Designing a minibinder against the epoxide hydrolase EphG

A lone tryptophan stands out among the leucines, isoleucines and valines of the binding site on our target, the epoxide hydrolase EphG. Facing it is a helical minibinder of 71 residues. All structures and changes in binding described here are computed, and none is measured.

Target sequence: MTLADAPSTPVATEDPVAVASRFLDLLMAGDLDAAADLLAPDVIYINVSLPKIVGRERVRKVAKATLGRPSAGFEVYIHATGADGHVALNERTDVLTVGPFRTQFWVYGRFEVVDGQITVWRDSFDWLNITLASLRGLAGIAIPALRAKPPVA

Starting binder sequence: SEEEFYAIMRILLEFIEENKDLLGGNKDDIIEALEMFYEFFRFQSDDDDDDDDDFISEEEFLELVRRYLDR

Co-folded model of the target and the binder:
């Protein structure tokens, strides 16, 4: 009997790395409602050192108030990923743009995924790095040559 | 917390003031960038009763930013 007689194993659509990456892709594409639909209703969203945000609808509101602005852009460059059970870990460079303003910083993300939905989204980063990147971004409004270049894909 | 917001914003605003000759022609772009930081931080309350009365209002924030840009 060849492999043609064995039942096909469905590809797991709940791979936590794939779910986390699709979530980030939807944010980057500006599909904020589609991105929010990948969050569990009681998702816990944490940025290091800040209080947590609880609830998909509150995260949707945050995303629309920030990334939903007409001049806003979001870029994500994933450098490495790993998984441990239902947990996805990624190393990435995130870029926030507002018109000519560009702040680019390094992030480690933790995503817990259950039944195809993100239940925990925790980003860890160095606040000094983001502050320095944002100072560069402010200068880059007036001096385009100072703007951070995206990482080489 | 609001204290972390003010610490970061102080650094950014002082940079803007120290470089106002360079940046003074870009006020609208600067304000728009700082508004994104404001919106992000004001939603960082973890209090279930939605008590963020102590956080600076958008009007107060914009007045602060304009004072630094016009100094």
């Amino acid at each position: 009997m060849t492999l043609a007689d064995a039942p096909s194993t469905p590809v797991a659509t709940e791979d936590p790395v794939a779910v986390a990456s699709r979530f980030l892709d939807l944010l980057m594409a500006g599909d904020l409602d589609a991105a929010a639909d990948l969050l569990a209703p009681d998702v816990i969203y944490i940025n290091v050192s800040l209080p947590k945000i609880v609830g998909r609808e509150r995260v949707r509101k945050v995303a629309k108030a920030t990334l939903g602005r007409p001049s806003a852009g979001f870029e994500v460059y994933i450098h490495a990923t790993g998984a441990d059970g239902h947990v996805a870990l990624n190393e990435r460079t995130d870029v926030l743009t507002v018109g000519p303003f560009r702040t680019q910083f390094w992030v480690y993300g933790r995503f817990e995924v259950v039944d195809g939905q993100i239940t925990v989204w925790r980003d860890s980063f160095d606040w000094l790095n983001i502050t320095l990147a944002s100072l560069r971004g402010l200068a880059g409004i007036a001096i385009p040559a100072l703007r951070a270049k995206p990482p080489v894909a | 917390s609001e204290e972390e917001f003010y610490a970061i914003m102080r650094i950014l605003l002082e940079f803007i003031e120290e470089n106002k000759d360079l940046l003074g022609g870009n006020k609208d772009d600067i304000i728009e960038a700082l508004e994104m930081f404001y919106e992000f931080f004001r939603f960082q309350s973890d209090d279930d009763d939605d008590d963020d009365d102590d956080f600076i209002s958008e009007e107060e924030f914009l007045e602060l930013v304009r004072r630094y840009l016009d100094r």

The tryptophan is Trp127. It begins a helical stretch of the target that continues through Thr131, Ser134, Leu135 and Leu138, and the binder's first helix lies along this stretch. The binder's second helix runs from the target's Pro100 and Phe101, past Val98 and Thr66, to Leu50 and Ile53. Each variant is made from the best binder so far, the working design, and is compared with it.

Variant 1. The Asn26Val/Ile30Ala variant is predicted to be a much weaker binder than the working design. In the loop between the first two helices, Val26 rests against the target's Ile141 just as Asn26 does. Position 30, in helix 2, only grazes the target's Leu138 and Ile141 with either side chain, while the binder's Glu39 loses touch with the target's Ala65. These small differences do not explain so large a drop.

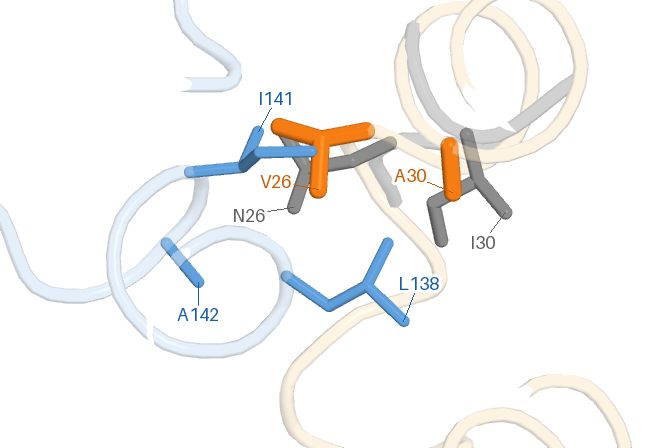
Asn26Val/Ile30Ala beside the target's Leu138, Ile141 and Ala142, with old side chains in gray, new ones in orange and target residues in blue. Dashes in these pictures mark polar contacts in a single prediction; the text goes by what most predictions agree on, which may be fewer bonds.

Variant 2. For the binder carrying Met36Lys/Phe41Tyr, predicted association with the target is strongly disfavored relative to the working design. The complex cannot be modelled reliably, so we have only the old contacts to go on. Both positions are in helix 2, where Met36 sits among the target's Thr66, Ala72 and Val98, and Phe41 meets Leu50 and Trp127. Placing a charge or a hydroxyl against such largely nonpolar surfaces could be costly, and either mutation may be responsible.

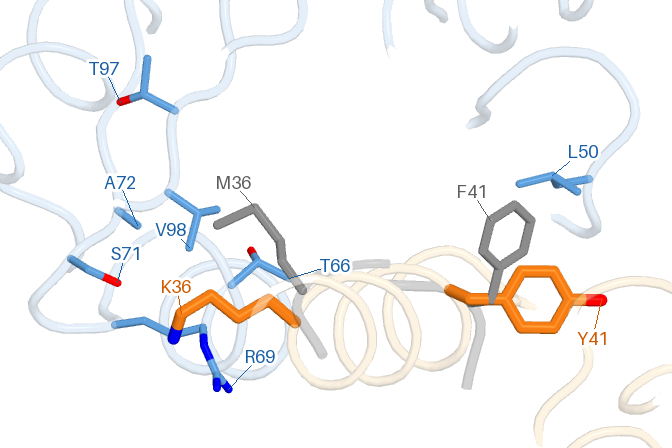
Met36Lys/Phe41Tyr overlaid on the working design's pose, near the target's Leu50, Thr66, Ala72 and Val98.

Variant 3. Leu23Phe/Leu62Asp likely disfavors complex formation by a wide margin. In helix 1, Phe23 presses against the target's Leu138, Ala139 and Ala142, which Leu23 only skims. Yet the binder's Phe37 comes away from the target's Phe101 and Ser134, and Glu39 from Ala65. The binder's position 62, in helix 3, has no lasting contact with the target before or after. The new ring may displace the binder, or the aspartate may disturb its fold.

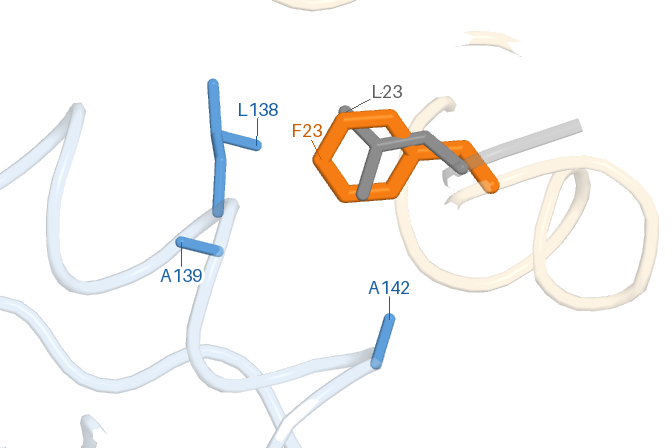
Leu23Phe with the target's Leu138, Ala139 and Ala142.

Variant 4. Glu32Tyr/Ser45Glu in the binder is expected to lower affinity for the target. Glu32, in helix 2, hydrogen bonds to the target's Ser71 and leans on Val98. Tyr32 keeps Val98 but trades Ser71 for Pro70, touching it and bonding to its backbone. In the loop after helix 2, Glu45 loses the faint contact that Ser45 makes with the target's Arg58, although the binder's Asp47 now reaches that arginine. The binder's Phe37 again leaves Phe101 and Ser134, which may contribute to the decline.

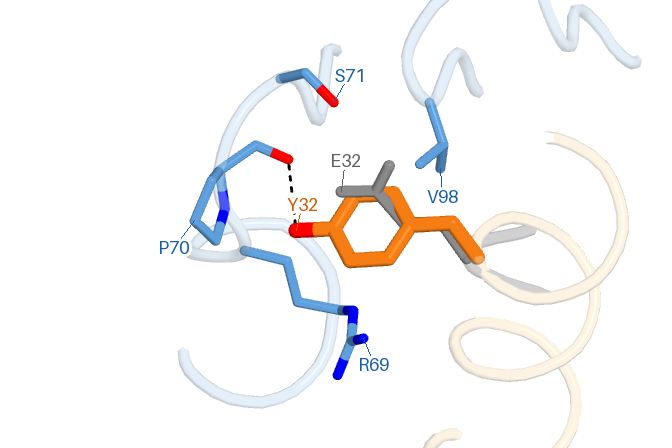
Glu32Tyr with the target's Arg69, Pro70, Ser71 and Val98.

Variant 5. Ile11Val/Phe15Tyr/Phe43Leu, when placed in the working design, leaves predicted binding about where it was. In helix 1, Val11 retains the target's Thr131 and Leu135, and Tyr15 holds Leu135 and Leu138 but not Ala139. In helix 2, Leu43 keeps the target's Lys61 and Val62 and gives up Ala65. New hydrogen bonds, from the binder's Gln44 to the backbone of Pro51 and from its Asp46 backbone to Arg58, may offset the losses. The working design stays as it is.

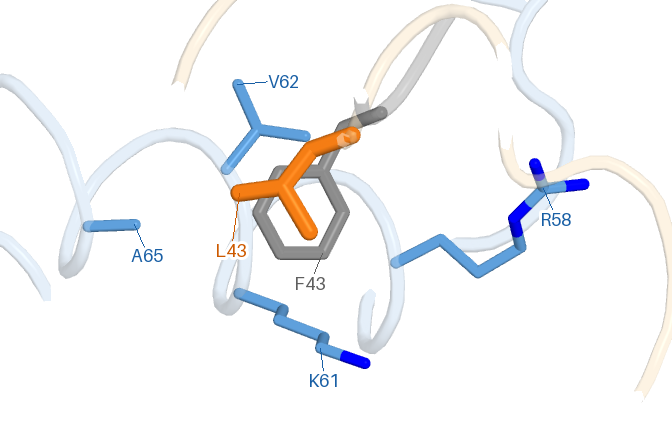
Phe43Leu with the target's Arg58, Lys61, Val62 and Ala65.

Variant 6. With Phe15Tyr/Met36Tyr/Asp46His in place, the binder roughly matches the working design in predicted binding. Tyr36 keeps the methionine's partners and extends to the target's Leu67 and Leu96, so this pocket appears to have room for a ring. His46, in the loop, touches and hydrogen bonds to the target's Arg58, with which Asp46 has no stable contact. Tyr15 again misses Ala139. The added contacts bring no net gain, and the mutations are not kept.

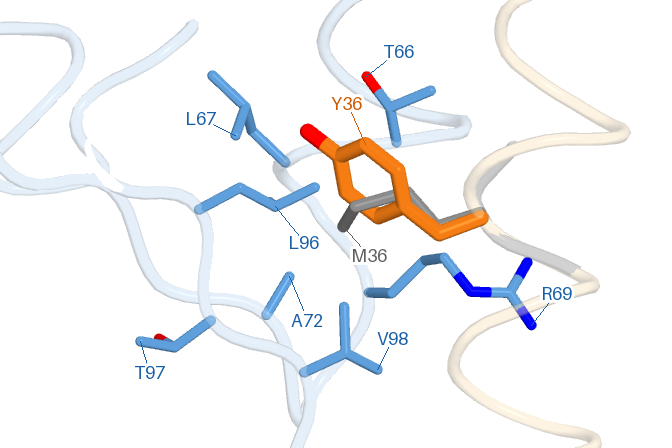
Met36Tyr among the target's Thr66, Leu67, Ala72, Leu96 and Val98.

Variant 7. The Glu2Asp/Ile8Phe variant is predicted to be a stronger binder than the working design. Both mutations lie in helix 1, and position 2 makes no lasting target contact in either form. Ile8 touches the target's Trp127, whereas Phe8 lies against Thr131 and Ser134, farther along that helix. The binder's Phe37 cedes Ser134, and its Asp46 backbone bonds to Arg58. A broad ring covering small side chains is a plausible source of the gain, though Ile8Phe is not tested alone. Both mutations enter the working design.

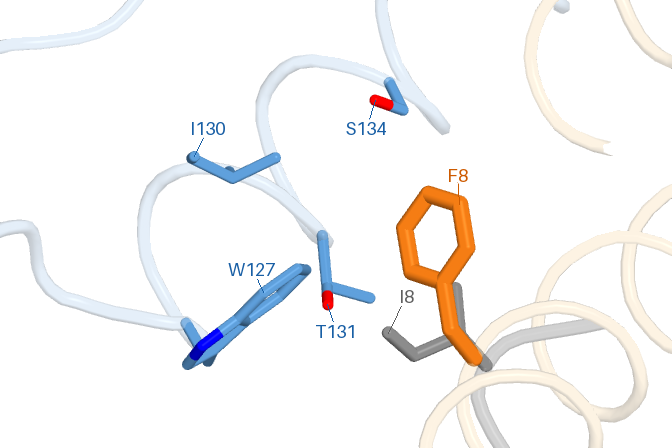
Ile8Phe with the target's Trp127, Ile130, Thr131 and Ser134.

Variant 8. For the binder carrying Glu4Gln/Asp29Asn/Phe41Tyr, modelled association is disfavored relative to the working design. Glu4, in helix 1, rests on the target's Leu50, while Gln4 turns to hydrogen bond with Ser49 and Trp127. The binder's Phe5 and Phe8 also reach Trp127. However, Tyr41 leaves Trp127 and only brushes Leu50, which the binder's Phe40 loses altogether. Asn29, in helix 2, keeps the target's Pro100 but drops Ile141, and the binder's Leu22 lifts off Ala142 and Ile143. The new hydrogen bonds apparently cannot repay the lost nonpolar contact.

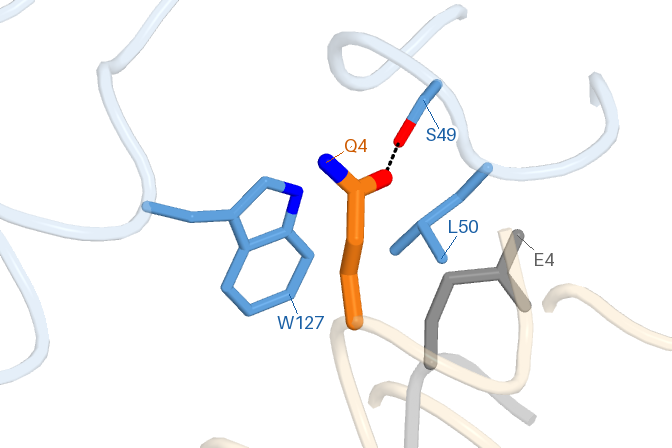
Glu4Gln with the target's Ser49, Leu50 and Trp127.

Variant 9. Leu12Tyr/Phe15Ile likely disfavors complex formation severely. No trustworthy arrangement of the complex emerges. In the working design, these helix 1 residues together cover the target's Ser134, Leu135, Leu138 and Ala139. Enlarging one side chain while shrinking and branching the other may spoil a close fit, but we cannot separate their effects.

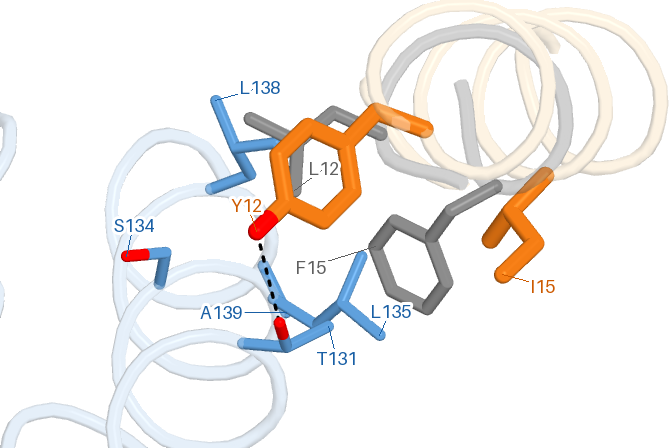
Leu12Tyr/Phe15Ile with the target's Thr131, Ser134, Leu135, Leu138 and Ala139.

Variant 10. Asp29Ser/Glu60Ile in the binder is expected to reduce affinity for the target. Position 60, in helix 3, stays clear of the interface. Ser29, like Asn29 earlier, retains the target's Pro100 and loses Ile141. The binder's Glu4 moves from Leu50 to Ser49 and Trp127, its Phe5 reaches Trp127, and its Phe41 loses both Leu50 and Trp127. The resemblance to variant 8 suggests that Asp29 helps seat the binder, although neither replacement is made alone.

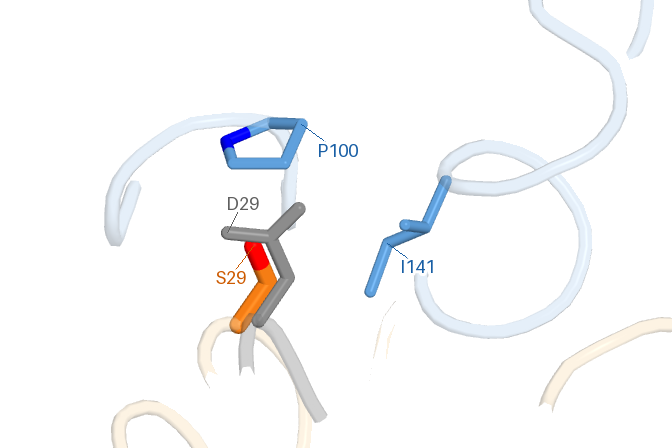
Asp29Ser with the target's Pro100 and Ile141.

Variant 11. Ile11Leu/Phe37Thr, introduced into the working design, shifts predicted binding sharply for the worse. Leu11 hardly reaches the target's Thr131 and Leu135, which both isoleucine and valine engage, so branching near the backbone may suit this spot. In helix 2, Phe37 meets the target's Phe101, whereas the small, polar Thr37 finds no lasting partner. Both mutations remove nonpolar contact, and either could account for the drop.

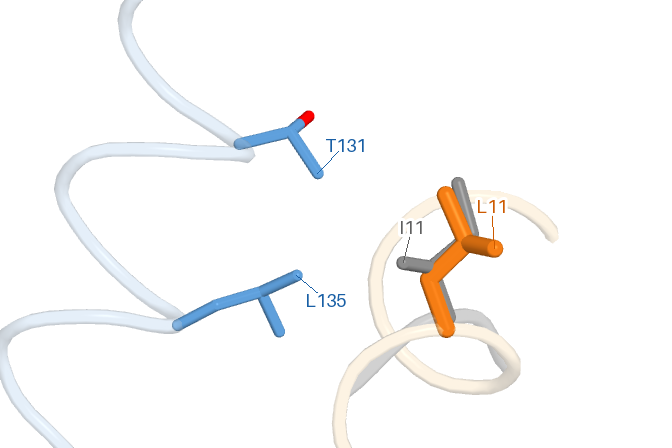
Ile11Leu with the target's Thr131 and Leu135.

Variant 12. With Leu12Glu/Phe15Trp in place, the binder is predicted to underperform the working design. Glu12 hydrogen bonds to the target's Ser134 and still touches Leu135, but loses Leu138. Trp15 keeps all of the phenylalanine's partners. Nearby, the binder's Phe8 loses Ser134, which Phe37 regains, while Ile11 loses Leu135 and Leu22 loses Ala142. A carboxylate beside leucines, or the bulkier ring, may loosen helix 1.

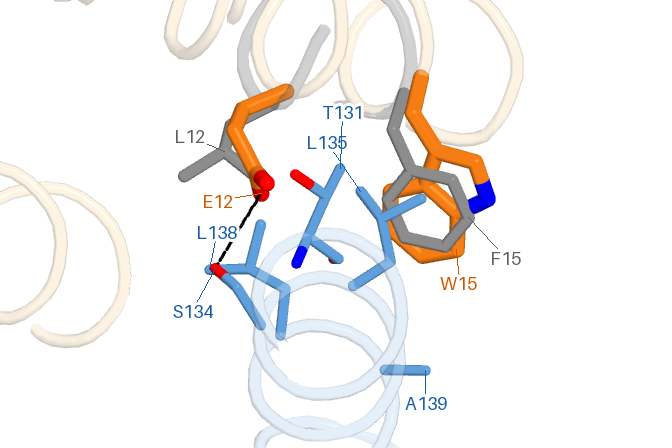
Leu12Glu/Phe15Trp with the target's Ser134, Leu135, Leu138 and Ala139.

Variant 13. The Ile11Val/Leu23Arg/Met36Lys variant is predicted to be a far weaker binder than the working design. Its placement on the target is too uncertain for contacts to be read. Val11 is tolerated in variant 5, so suspicion falls on the charges. Arg23 replaces a leucine at the edge of the target's Leu138, Ala139 and Ala142. Lys36 replaces a methionine that now lies among Thr66, Arg69, Leu96 and Val98, where burial and repulsion from the arginine could both hurt.

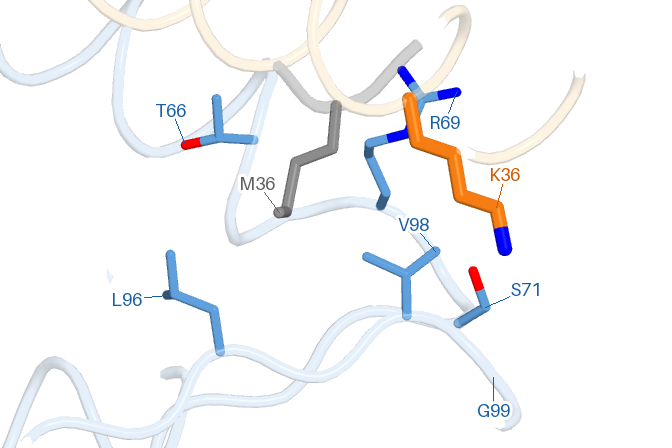
Met36Lys overlaid on the working design's pose, near the target's Thr66, Arg69, Leu96 and Val98.

Variant 14. For the binder carrying Glu4Trp/Met36Asp, computed association is less favorable than for the working design. Trp4 exchanges the target's Leu50 for Trp127. Asp36 keeps the target's Thr66 and forms a salt bridge with Arg69, but no longer reaches Leu96 or Val98. The charge pairing seems a poor substitute for filling the pocket, though Trp4 may share the blame.

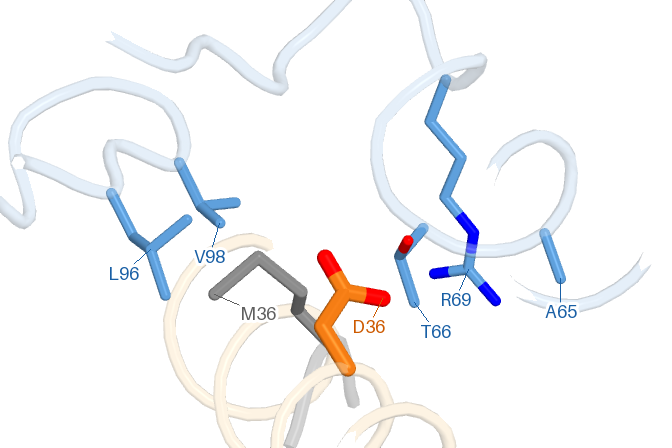
Met36Asp with the target's Thr66, Arg69, Leu96 and Val98.

Variant 15. Glu4Asp/Glu32Phe/Asp46Glu likely leaves complex formation largely unaffected. Asp4 still rests on the target's Leu50. Phe32 gives up the hydrogen bond to Ser71 and only skims Val98, Glu46 loses the backbone bond to Arg58, and the binder's Phe8 slips off Ser134. These hydrogen bonds therefore appear dispensable, which also argues against blaming variant 4 on the loss of Ser71. Nothing is carried forward.

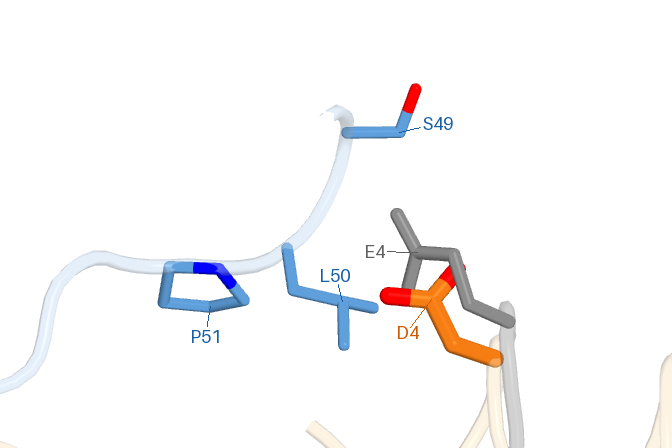
Glu4Asp with the target's Ser49, Leu50 and Pro51.

Variant 16. Asn26His/Met36Phe/Gln44His in the binder is expected to raise affinity for the target. His26 preserves the asparagine's current contacts with the target's Ile141 and Ala142. Phe36 keeps Thr66, Leu96 and Val98, leaves Arg69, and adds Leu67 and Ala72. His44, at the end of helix 2, stays against the target's Leu50 and Ile53 and adds a hydrogen bond to Asn47. Fuller packing and the new bond may both help. Tyr36 reaches the same residues in variant 6 without a net gain, so we cannot credit the ring alone. All three mutations join the working design.

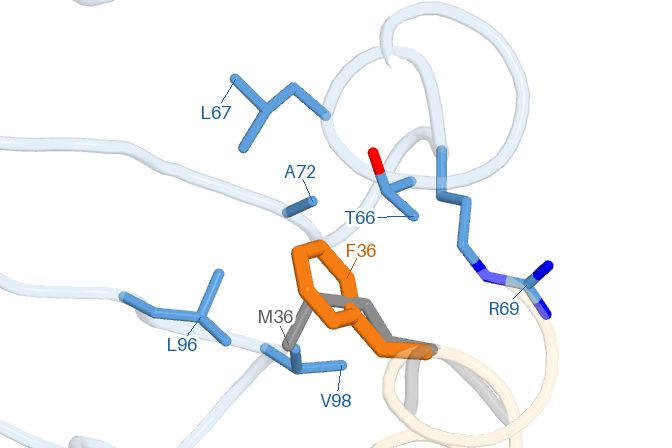
Met36Phe among the target's Thr66, Leu67, Ala72, Leu96 and Val98.

Variant 17. Asn19His/Phe43Leu/Arg71Asn, when placed in the working design, leaves modelled binding essentially unchanged. The binder's position 19, in helix 1, and its terminal position 71 form no lasting target contacts before or after. Leu43 again keeps the target's Lys61 and Val62 and loses Ala65, along with a backbone hydrogen bond to Arg58. The binder's Asp47 gains a salt bridge to that arginine, perhaps compensating. The working design is retained.

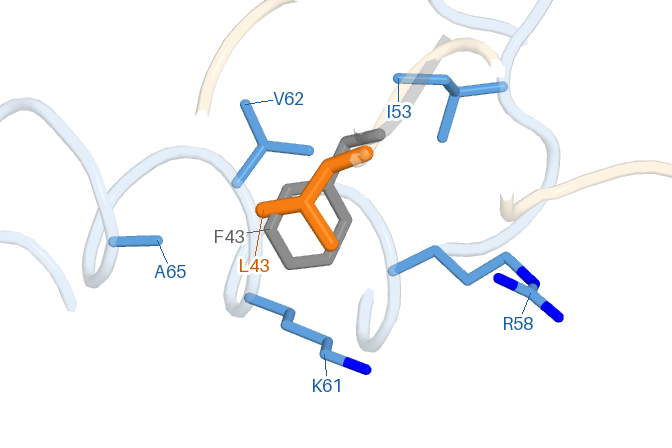
Phe43Leu with the target's Ile53, Arg58, Lys61, Val62 and Ala65.

The best design overall is variant 16, which differs from the start by Glu2Asp/Ile8Phe/Asn26His/Met36Phe/Gln44His. Its interface is modelled with confidence, and it is predicted to bind far better than the starting binder.

Final binder sequence: SDEEFYAFMRILLEFIEENKDLLGGHKDDIIEALEFFYEFFRFHSDDDDDDDDDFISEEEFLELVRRYLDR

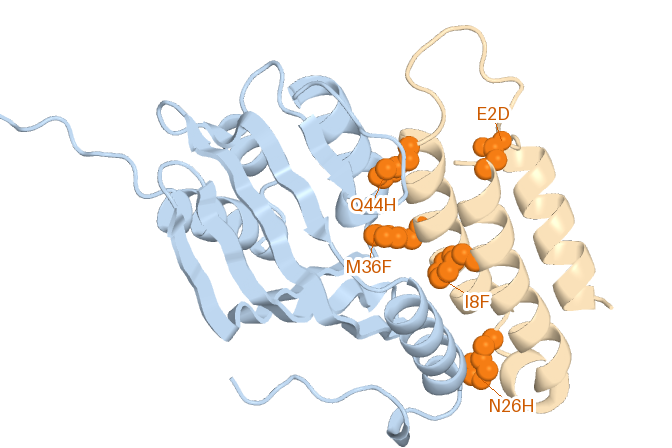
The final complex, with the target in pale blue, the binder in pale orange and the side chains that differ from the start as orange spheres.

What does this target want from a binder? The predictions favor close nonpolar coverage by two helices, with the caveat that every mutation is tested in company. On the binder's helix 1, they favor Phe8 over the target's Thr131 and Ser134, isoleucine or valine at position 11, and Leu12 with a phenylalanine or tyrosine at position 15 against Leu135 and Leu138.

On helix 2, they favor Phe36 in the pocket formed by the target's Thr66, Leu67, Ala72, Leu96 and Val98, Phe37 against Phe101, and Phe40 and Phe41 around Leu50, with Phe41 also meeting Trp127. Asp29 beside the target's Pro100 and Ile141 is worth keeping, as is His44 with its hydrogen bond to Asn47. Binder position 43 accepts phenylalanine or leucine, and position 46 tolerates several polar side chains.

The predictions weigh against charges at binder positions 12 and 36, bulkier residues at 23, a small polar residue at 37, and the loss of Ile30 or Leu62, even though those last two make little or no contact with the target. Above all, they discourage buying a hydrogen bond or salt bridge at the price of nonpolar packing.